# Redesigning a nanobody against a DUF2058 family protein

The target is a DUF2058 family protein from a Pseudomonadota bacterium.

Target sequence: MNLRDQLIKSGLATKEQAKRAERTLTKTQHQKSLEARQKKSDAALAEAEEKARLENELDEKHAEAKTKARDAQLIVQRTIDILTRGALNDPKAKDSYFFSMPDGQIAKIQVNEWQTMQLAAGHLAIAFLEGETQFVLISVENAEKVMQYHPHAIVCLHRPGKP

Starting nanobody, numbered sequentially along the chain: QVKLEESGGGLVQAGGSLRLSCAASERTVSRYRMAWFRQAPGAEREFVAVIGGSGGYTYYADSVKGRFTISRDNAKVTVYLQMNNLKREDTAVYFCAVSELLIILPEEELYQYWGQGTQVTVSS

Co-folded model of the target and the binder:
Amino acid sequence: MNLRDQLIKSGLATKEQAKRAERTLTKTQHQKSLEARQKKSDAALAEAEEKARLENELDEKHAEAKTKARDAQLIVQRTIDILTRGALNDPKAKDSYFFSMPDGQIAKIQVNEWQTMQLAAGHLAIAFLEGETQFVLISVENAEKVMQYHPHAIVCLHRPGKP
Amino acid sequence: QVKLEESGGGLVQAGGSLRLSCAASERTVSRYRMAWFRQAPGAEREFVAVIGGSGGYTYYADSVKGRFTISRDNAKVTVYLQMNNLKREDTAVYFCAVSELLIILPEEELYQYWGQGTQVTVSS
């Protein structure tokens, strides 16, 4: 029901008065509609600009994080390569060498007699690498390379002359 | 797609205890390293503890060693953090994280999956 009909039903206006009021109200409603459209357009533009700024900032943060993660993963792959290519584990070894993990747990690795002596002398180290084989026997030289970036991966390295 | 859901956070008095849990959505996570990190207001996120896929090797930040214990239940694909003797400095959002990489790693950049975090607040 339009405003003209409401005014006539209420007895507040004649048919001519209701027509004039409707034209004036319609013109005022048109002006308010134009102002609302402009304000909505301005608000939409401002919202779009802020959204674009936030999206760009987020994209930059994501790119930086992705690069940092990729660089870190490359260093980890180098460490894994050192451990796998430098592994000295003897598949025929029958002796168990027991050692204390950094977390205090007792672990064991299969070694031969020469390797037992070299571990005690500090010439070999034990590293932790998950997979089929949890403990990898490596040279102290390779252990030092690993410790440059991942010291926590070396779980046993004796230093001769210490108690 | 791996999803991690932390629980067990809350308000506790200094000297008290809390146990955090983090359940993973995928069975494959049972083979991965699971860890806890935390972020206090205005600080960078810091490593707390990590446990290997076999559950045999654990590693702790110096600030929590002796007070916190990480453990896991691979049947439920869930990692736990038992926090004892809590201090005001332990107040933070605690995040569960998972790494597919084969070595124990404290660096957050090397964790592929993260939970949304659970708030732990330690009152004086």
């Amino acid at each position: 029901m339009n405003l003209r009909d409401q005014l006539i039903k209420s007895g507040l206006a004649t048919k001519e008065q209701a027509k004039r009021a409707e034209r004036t109200l319609t013109k005022t409603q048109h002006q308010k509609s134009l102002e609302a459209r402009q304000k909505k357009s301005d608000a939409a533009l401002a919202e779009a600009e802020e959204k674009a700024r936030l999206e760009n900032e987020l994209d930059e943060k994501h790119a930086e994080a992705k690069t940092k993660a990729r660089d870190a993963q490359l260093i980890v792959q180098r460490t894994i390569d050192i451990l796998t290519r430098g592994a000295l584990n003897d598949p025929k070894a029958k002796d168990s060498y027991f050692f204390s993990m950094p977390d205090g747990q007792i672990a064991k690795i299969q070694v031969n007699e020469w390797q037992t002596m070299q571990l005690a002398a500090g010439h070999l180290a034990i590293a932790f690498l998950e997979g089929e084989t949890q403990f990898v026997l490596i040279s102290v030289e390779n252990a030092e390379k690993v410790m440059q970036y991942h010291p926590h991966a070396i779980v046993c390295l004796h230093r001769p002359g210490k108690p | 797609q791996v999803k991690l859901e932390e629980s067990g956070g809350g308000l506790v008095q200094a000297g008290g205890s809390l146990r955090l849990s983090c359940a993973a959505s995928e069975r494959t996570v049972s083979r991965y390293r699971m860890a806890w990190f935390r972020q206090a207001p205005g600080a960078e996120r810091e490593f707390v503890a990590v446990i290997g896929g076999s559950g045999g090797y654990t590693y702790y930040a110096d600030s929590v060693k002796g007070r916190f214990t990480i453990s896991r239940d691979n049947a439920k694909v869930t990692v736990y953090l038992q926090m004892n003797n809590l201090k005001r400095e332990d107040t933070a959002v605690y995040f569960c994280a998972v790494s597919e990489l084969l070595i124990i790693l404290p660096e957050e950049e090397l964790y592929q999956y993260w939970g949304q975090g659970t708030q732990v607040t330690v009152s004086s």

All structures and binding outcomes here are computed, and none has been measured.

## 1. Y57R/L105F

Versus the starting nanobody, Y57R/L105F is predicted to be a far weaker binder. The original Y57, in CDR2, lies against target M101, P102, D103, F128 and V155 and hydrogen-bonds to the backbone of target H152. In CDR3, L105 touches target H150. Arginine may suit the largely greasy patch at 57 poorly, but the variant has no reliable pose, and either replacement could be responsible.

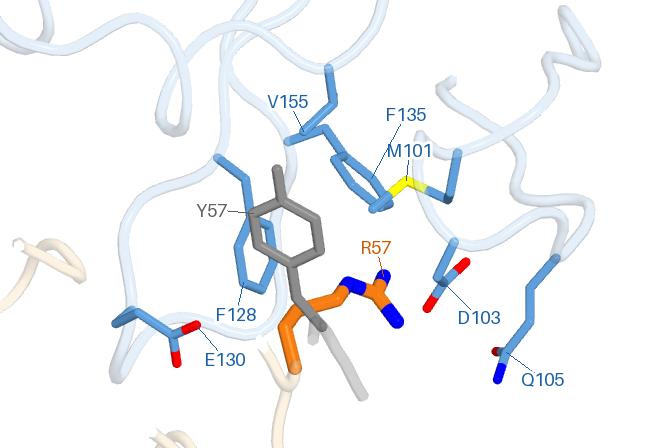
Y57R, with the old side chain in gray, the new one in orange, and target residues including M101, F128 and V155 in blue. Throughout, dashed lines are the polar contacts of just the one model drawn; the text counts only contacts that most of the models share.

## 2. I103R/I104V

The I103R/I104V replacements sharply reduce predicted affinity. In the starting CDR3, I103 rests on target V76 and H150, and I104 on target F128. The variant cannot be placed with confidence. Adding a charge to one hydrophobic contact while shortening its neighbor plausibly undermines the packing.

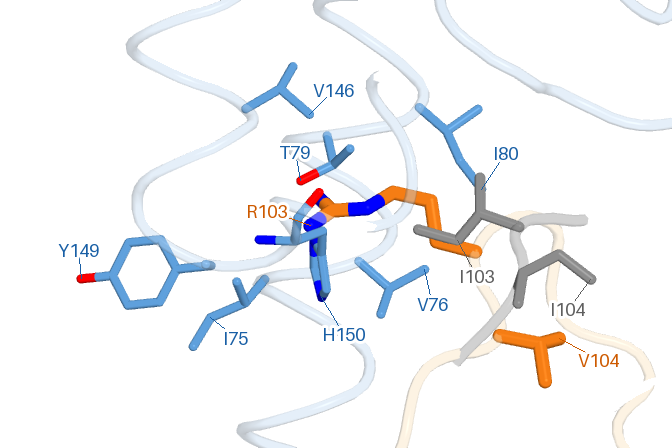
I103R/I104V laid onto the earlier pose, near target V76, T79, I80 and H150.

## 3. G52T

G52T greatly weakens modelled binding. This CDR2 glycine only grazes target E130, and the variant has no dependable pose, so the contacts do not explain why threonine fares badly in this background.

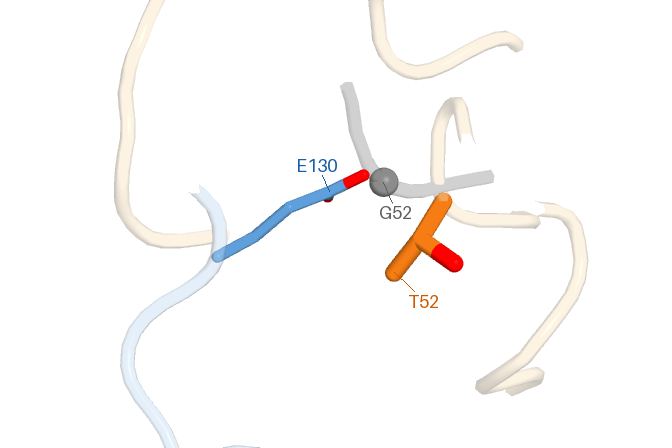
G52T beside target E130.

## 4. I104W

I104W brings a large predicted impairment. It swaps the isoleucine on target F128 for a double ring that may be too bulky, though there is no trustworthy pose to confirm this. The starting nanobody is still the current lead.

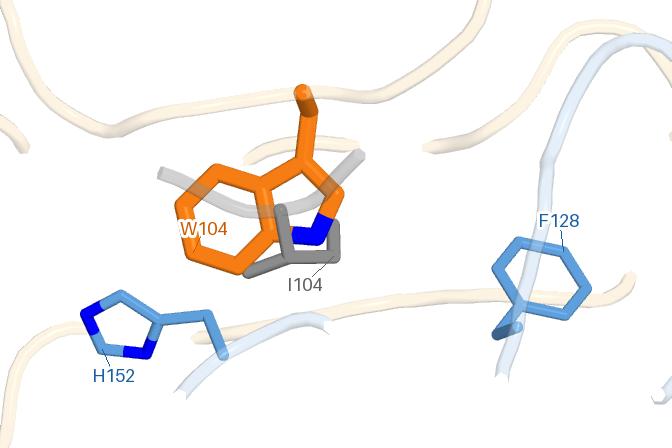
I104W with target F128 and H152.

## 5. Y59M/L102F

Versus the current lead, Y59M/L102F is expected to bind much more weakly. Binder Y59 leans on target H152, while binder L102 touches target E130 and shares a backbone hydrogen bond with it. With no convincing pose for the variant, the cause remains unclear.

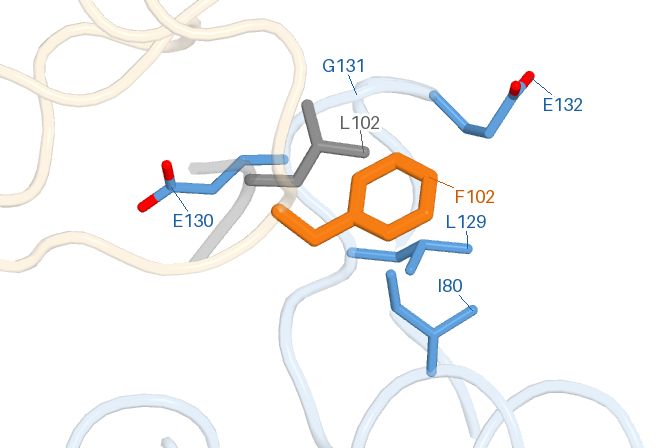
L102F near target I80, L129 and E130.

## 6. P106L

The P106L replacement greatly enhances computed affinity and becomes the current lead. Both proline and leucine at this CDR3 position sit against target H152, so the partner is unchanged. Leucine may cover the histidine ring better, or losing proline's constraint may let the loop settle more comfortably.

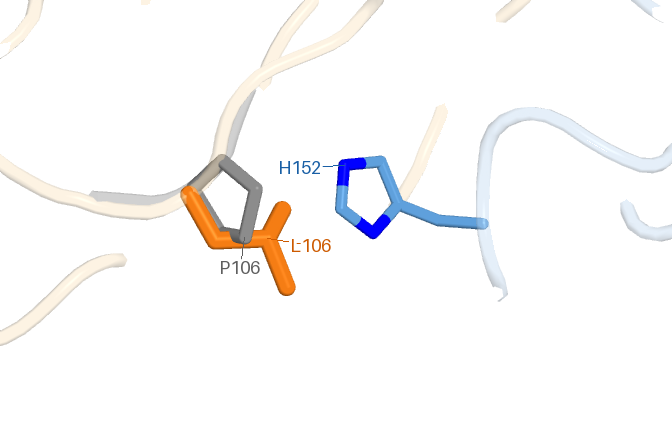
P106L beside target H152.

## 7. Y57L/L102P

Y57L/L102P strengthens predicted binding, and both replacements join the current lead. Binder L57 gives up the tyrosine's hydrogen bond but keeps target M101, F128 and V155, suggesting that hydrophobic contact matters most here.

Binder P102 retains the backbone bond to target E130 and now packs against target I80 as well as L129. Proline can still accept a hydrogen bond while stiffening the loop. Nearby, binder L101 gains target I80, binder I103 trades target T79 for L129, and binder E107 bonds to target H150. Neither replacement can take sole credit.

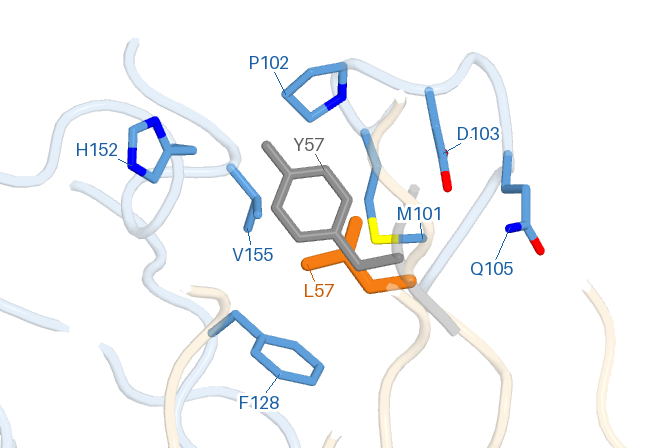
Y57L among target M101, F128, H152 and V155.

## 8. L57Y/P102L/L106F/E107L

For L57Y/P102L/L106F/E107L, the prediction is a severe impairment. This design reverses the last two gains in sequence terms, restoring binder Y57 and L102. It also enlarges the residue facing target H152 and removes the glutamate bonded to target H150. No reliable pose emerges to distinguish these effects.

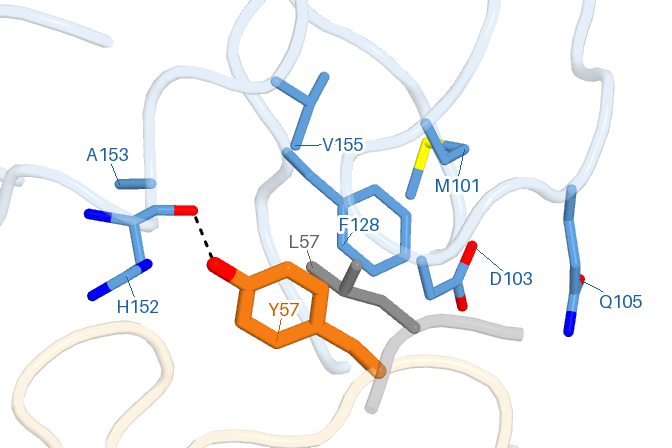
L57Y with target M101, F128, H152 and V155.

## 9. L57Y/P102W/I103L/E109A

Versus the current lead, L57Y/P102W/I103L/E109A is modelled as a far weaker binder. Binder Y57 recovers its bond to target H152, and W102 adds a backbone bond to target G131. However, A109 cannot form the salt bridge to target K68, and position 103 shifts from target V76 and L129 to T79 and H150. Binder L101 and I104 also lose target I80 and F128, respectively. The new bonds apparently cannot repay the lost packing and charge pairing.

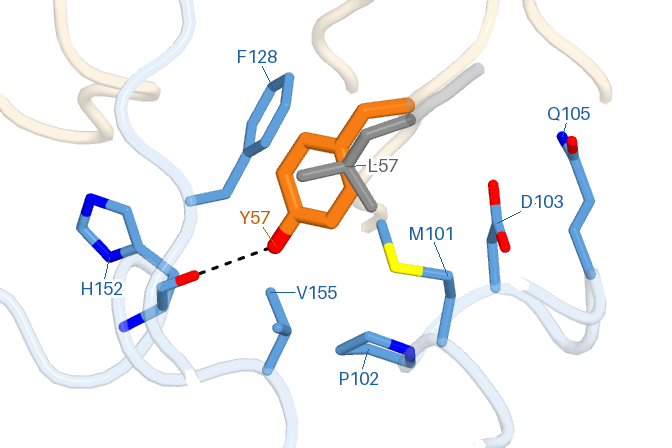
L57Y near target M101, P102, F128 and H152.

## 10. G52S/E100S/P102R/I104P

The G52S/E100S/P102R/I104P replacements reduce expected affinity. Binder S52 and P104 both meet target F128, while position 100 makes no lasting contact before or after. Binder R102 adds a hydrogen bond to the backbone of target E130, but both it and L101 lose target I80. Bonds to target Q105 and H150 also disappear. Uncovering hydrophobic I80 may be part of the cost.

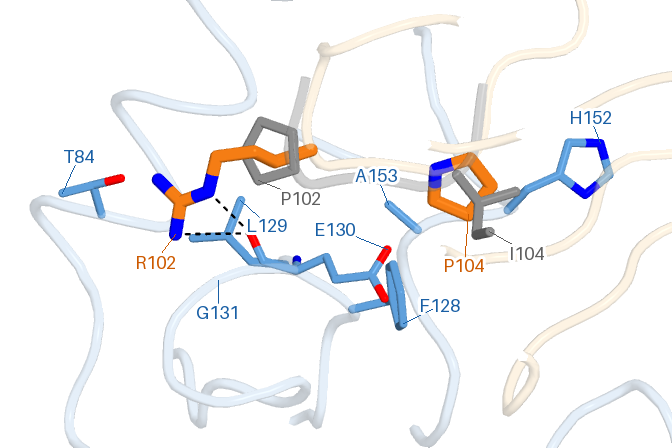
P102R/I104P with target F128, L129, E130 and H152.

## 11. R33N/L106H

R33N/L106H weakens computed binding. In CDR1, N33 gives up the salt bridge to target E130 and only brushes target F128. Binder H106 still meets target H152, but with a more polar surface than leucine offers, and binder I103 loses target L129. Either replacement could account for the decline.

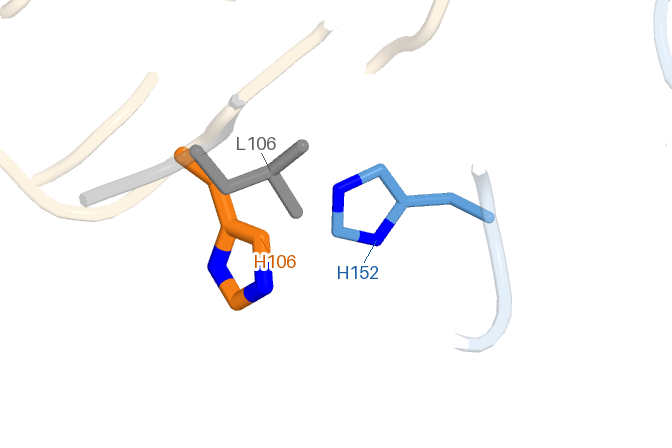
L106H beside target H152.

## 12. R33Q/G52T/L101Y/I104P

R33Q/G52T/L101Y/I104P is a predicted improvement, and all four replacements carry forward into the current lead. Binder T52 packs against target F128, and P104 covers target F128, H152 and A153. Binder Y101 keeps target V76 and I80, while Y59 gains target P102 and a bond to the backbone of target H152.

Broader packing seems to outweigh the losses, which include position 33's salt bridge to target E130. Context matters too: G52T was very harmful alone, and I104P appeared in a losing combination. Since both residues touch target F128, their fit may be interdependent.

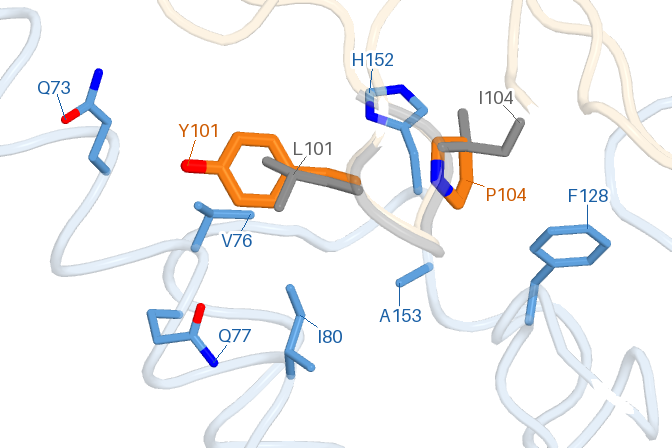
L101Y/I104P with target V76, I80, F128, H152 and A153.

## 13. G55Y/P102H/L106K/E109S

Versus the current lead, G55Y/P102H/L106K/E109S is predicted to be the weaker binder. Binder Y55 spreads across target M101, F128, Q134 and F135, and K106 hydrogen-bonds to target H152. In exchange, H102 loses target I80 and L129, S109 loses the bridge to target K68, and CDR2 drops bonds to target Q105 and Q134. These losses seem to matter more than the added surface.

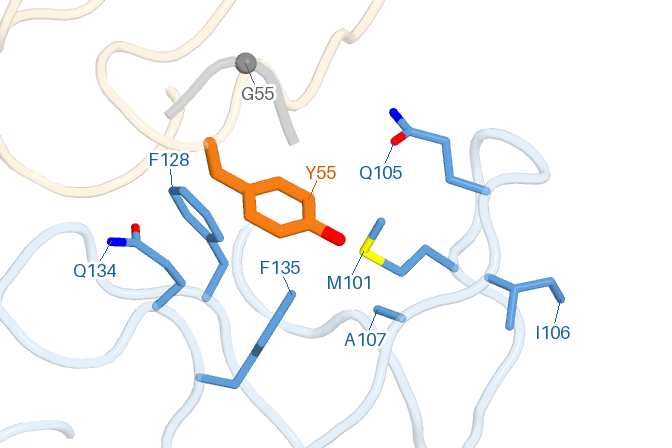
G55Y among target M101, Q105, F128, Q134 and F135.

## 14. R31K/G53S/P104N/L110I

The R31K/G53S/P104N/L110I replacements steeply reduce modelled affinity. Binder position 31 hardly engages the target either way. Binder S53 adds a bond to target E130, but S54 loses its bonds there and G56 its bond to target Q105. Polar N104 gives up nearly all of proline's packing, and I110 no longer reaches target V76. Disturbing both loops together probably explains the size of the drop.

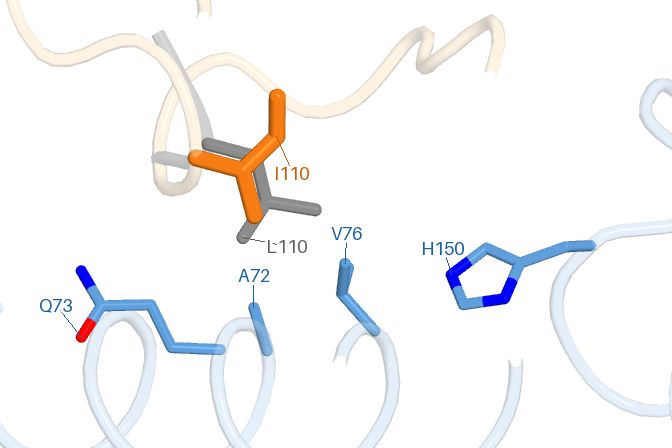
L110I near target A72, Q73 and V76.

## 15. G55K/E109R

G55K/E109R leaves predicted binding about unchanged, so the current lead stays. Binder K55 lies along target F128, Q134 and F135 and makes a backbone bond to target Q105. Binder R109 touches target K68 and A72 without a salt bridge, and S54 loses its bond to target Q134. Gains and losses may cancel, or the bridge may contribute little.

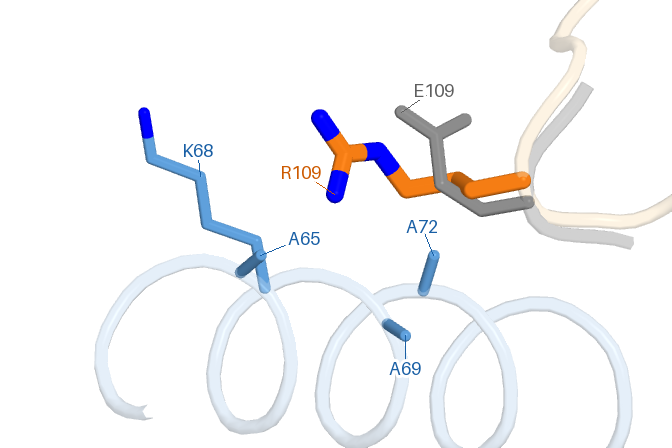
E109R with target K68, A69 and A72.

## What this target wants from a binder

The best overall is design 12, predicted to bind far better than the start and modelled with a confident interface. It carries R33Q/G52T/Y57L/L101Y/L102P/I104P/P106L.

Final sequence: QVKLEESGGGLVQAGGSLRLSCAASERTVSRYQMAWFRQAPGAEREFVAVITGSGGLTYYADSVKGRFTISRDNAKVTVYLQMNNLKREDTAVYFCAVSEYPIPLLEEELYQYWGQGTQVTVSS

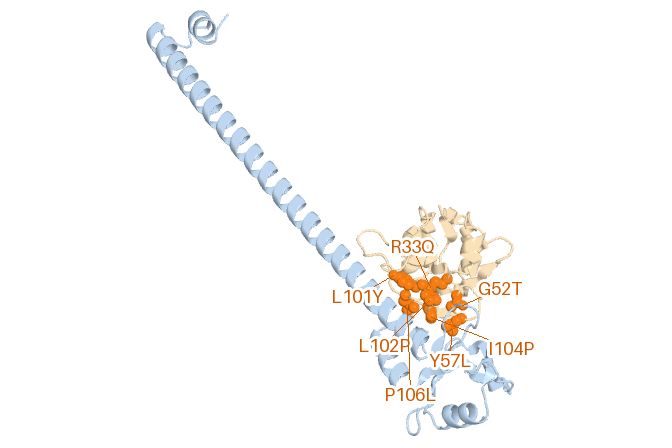
The final complex, with the target in pale blue, the binder in pale orange, and side chains that differ from the start as orange spheres.

The predictions favor compact, mostly nonpolar side chains around target F128 and H152, supplied by binder T52, L57, P104 and L106. Only L106 shows its benefit as a lone replacement. On the helix bearing target V76 and I80, they favor hydrophobic cover from binder Y101, P102, I103, L105 and L110.

The favored design also keeps hydrogen bonds from CDR2 residues G53, S54, G56 and T58 to target E130, Q134, Q105 and D103, plus the backbone bond from binder 102 to target E130. Salt bridges from binder 33 and 109 look more negotiable.

The predictions argue against tryptophan at binder 104. Less certainly, because the replacements came in groups, they disfavor charged or strongly polar side chains at binder 57, 102, 103, 104 and 106, and trading existing hydrophobic packing for an extra hydrogen bond.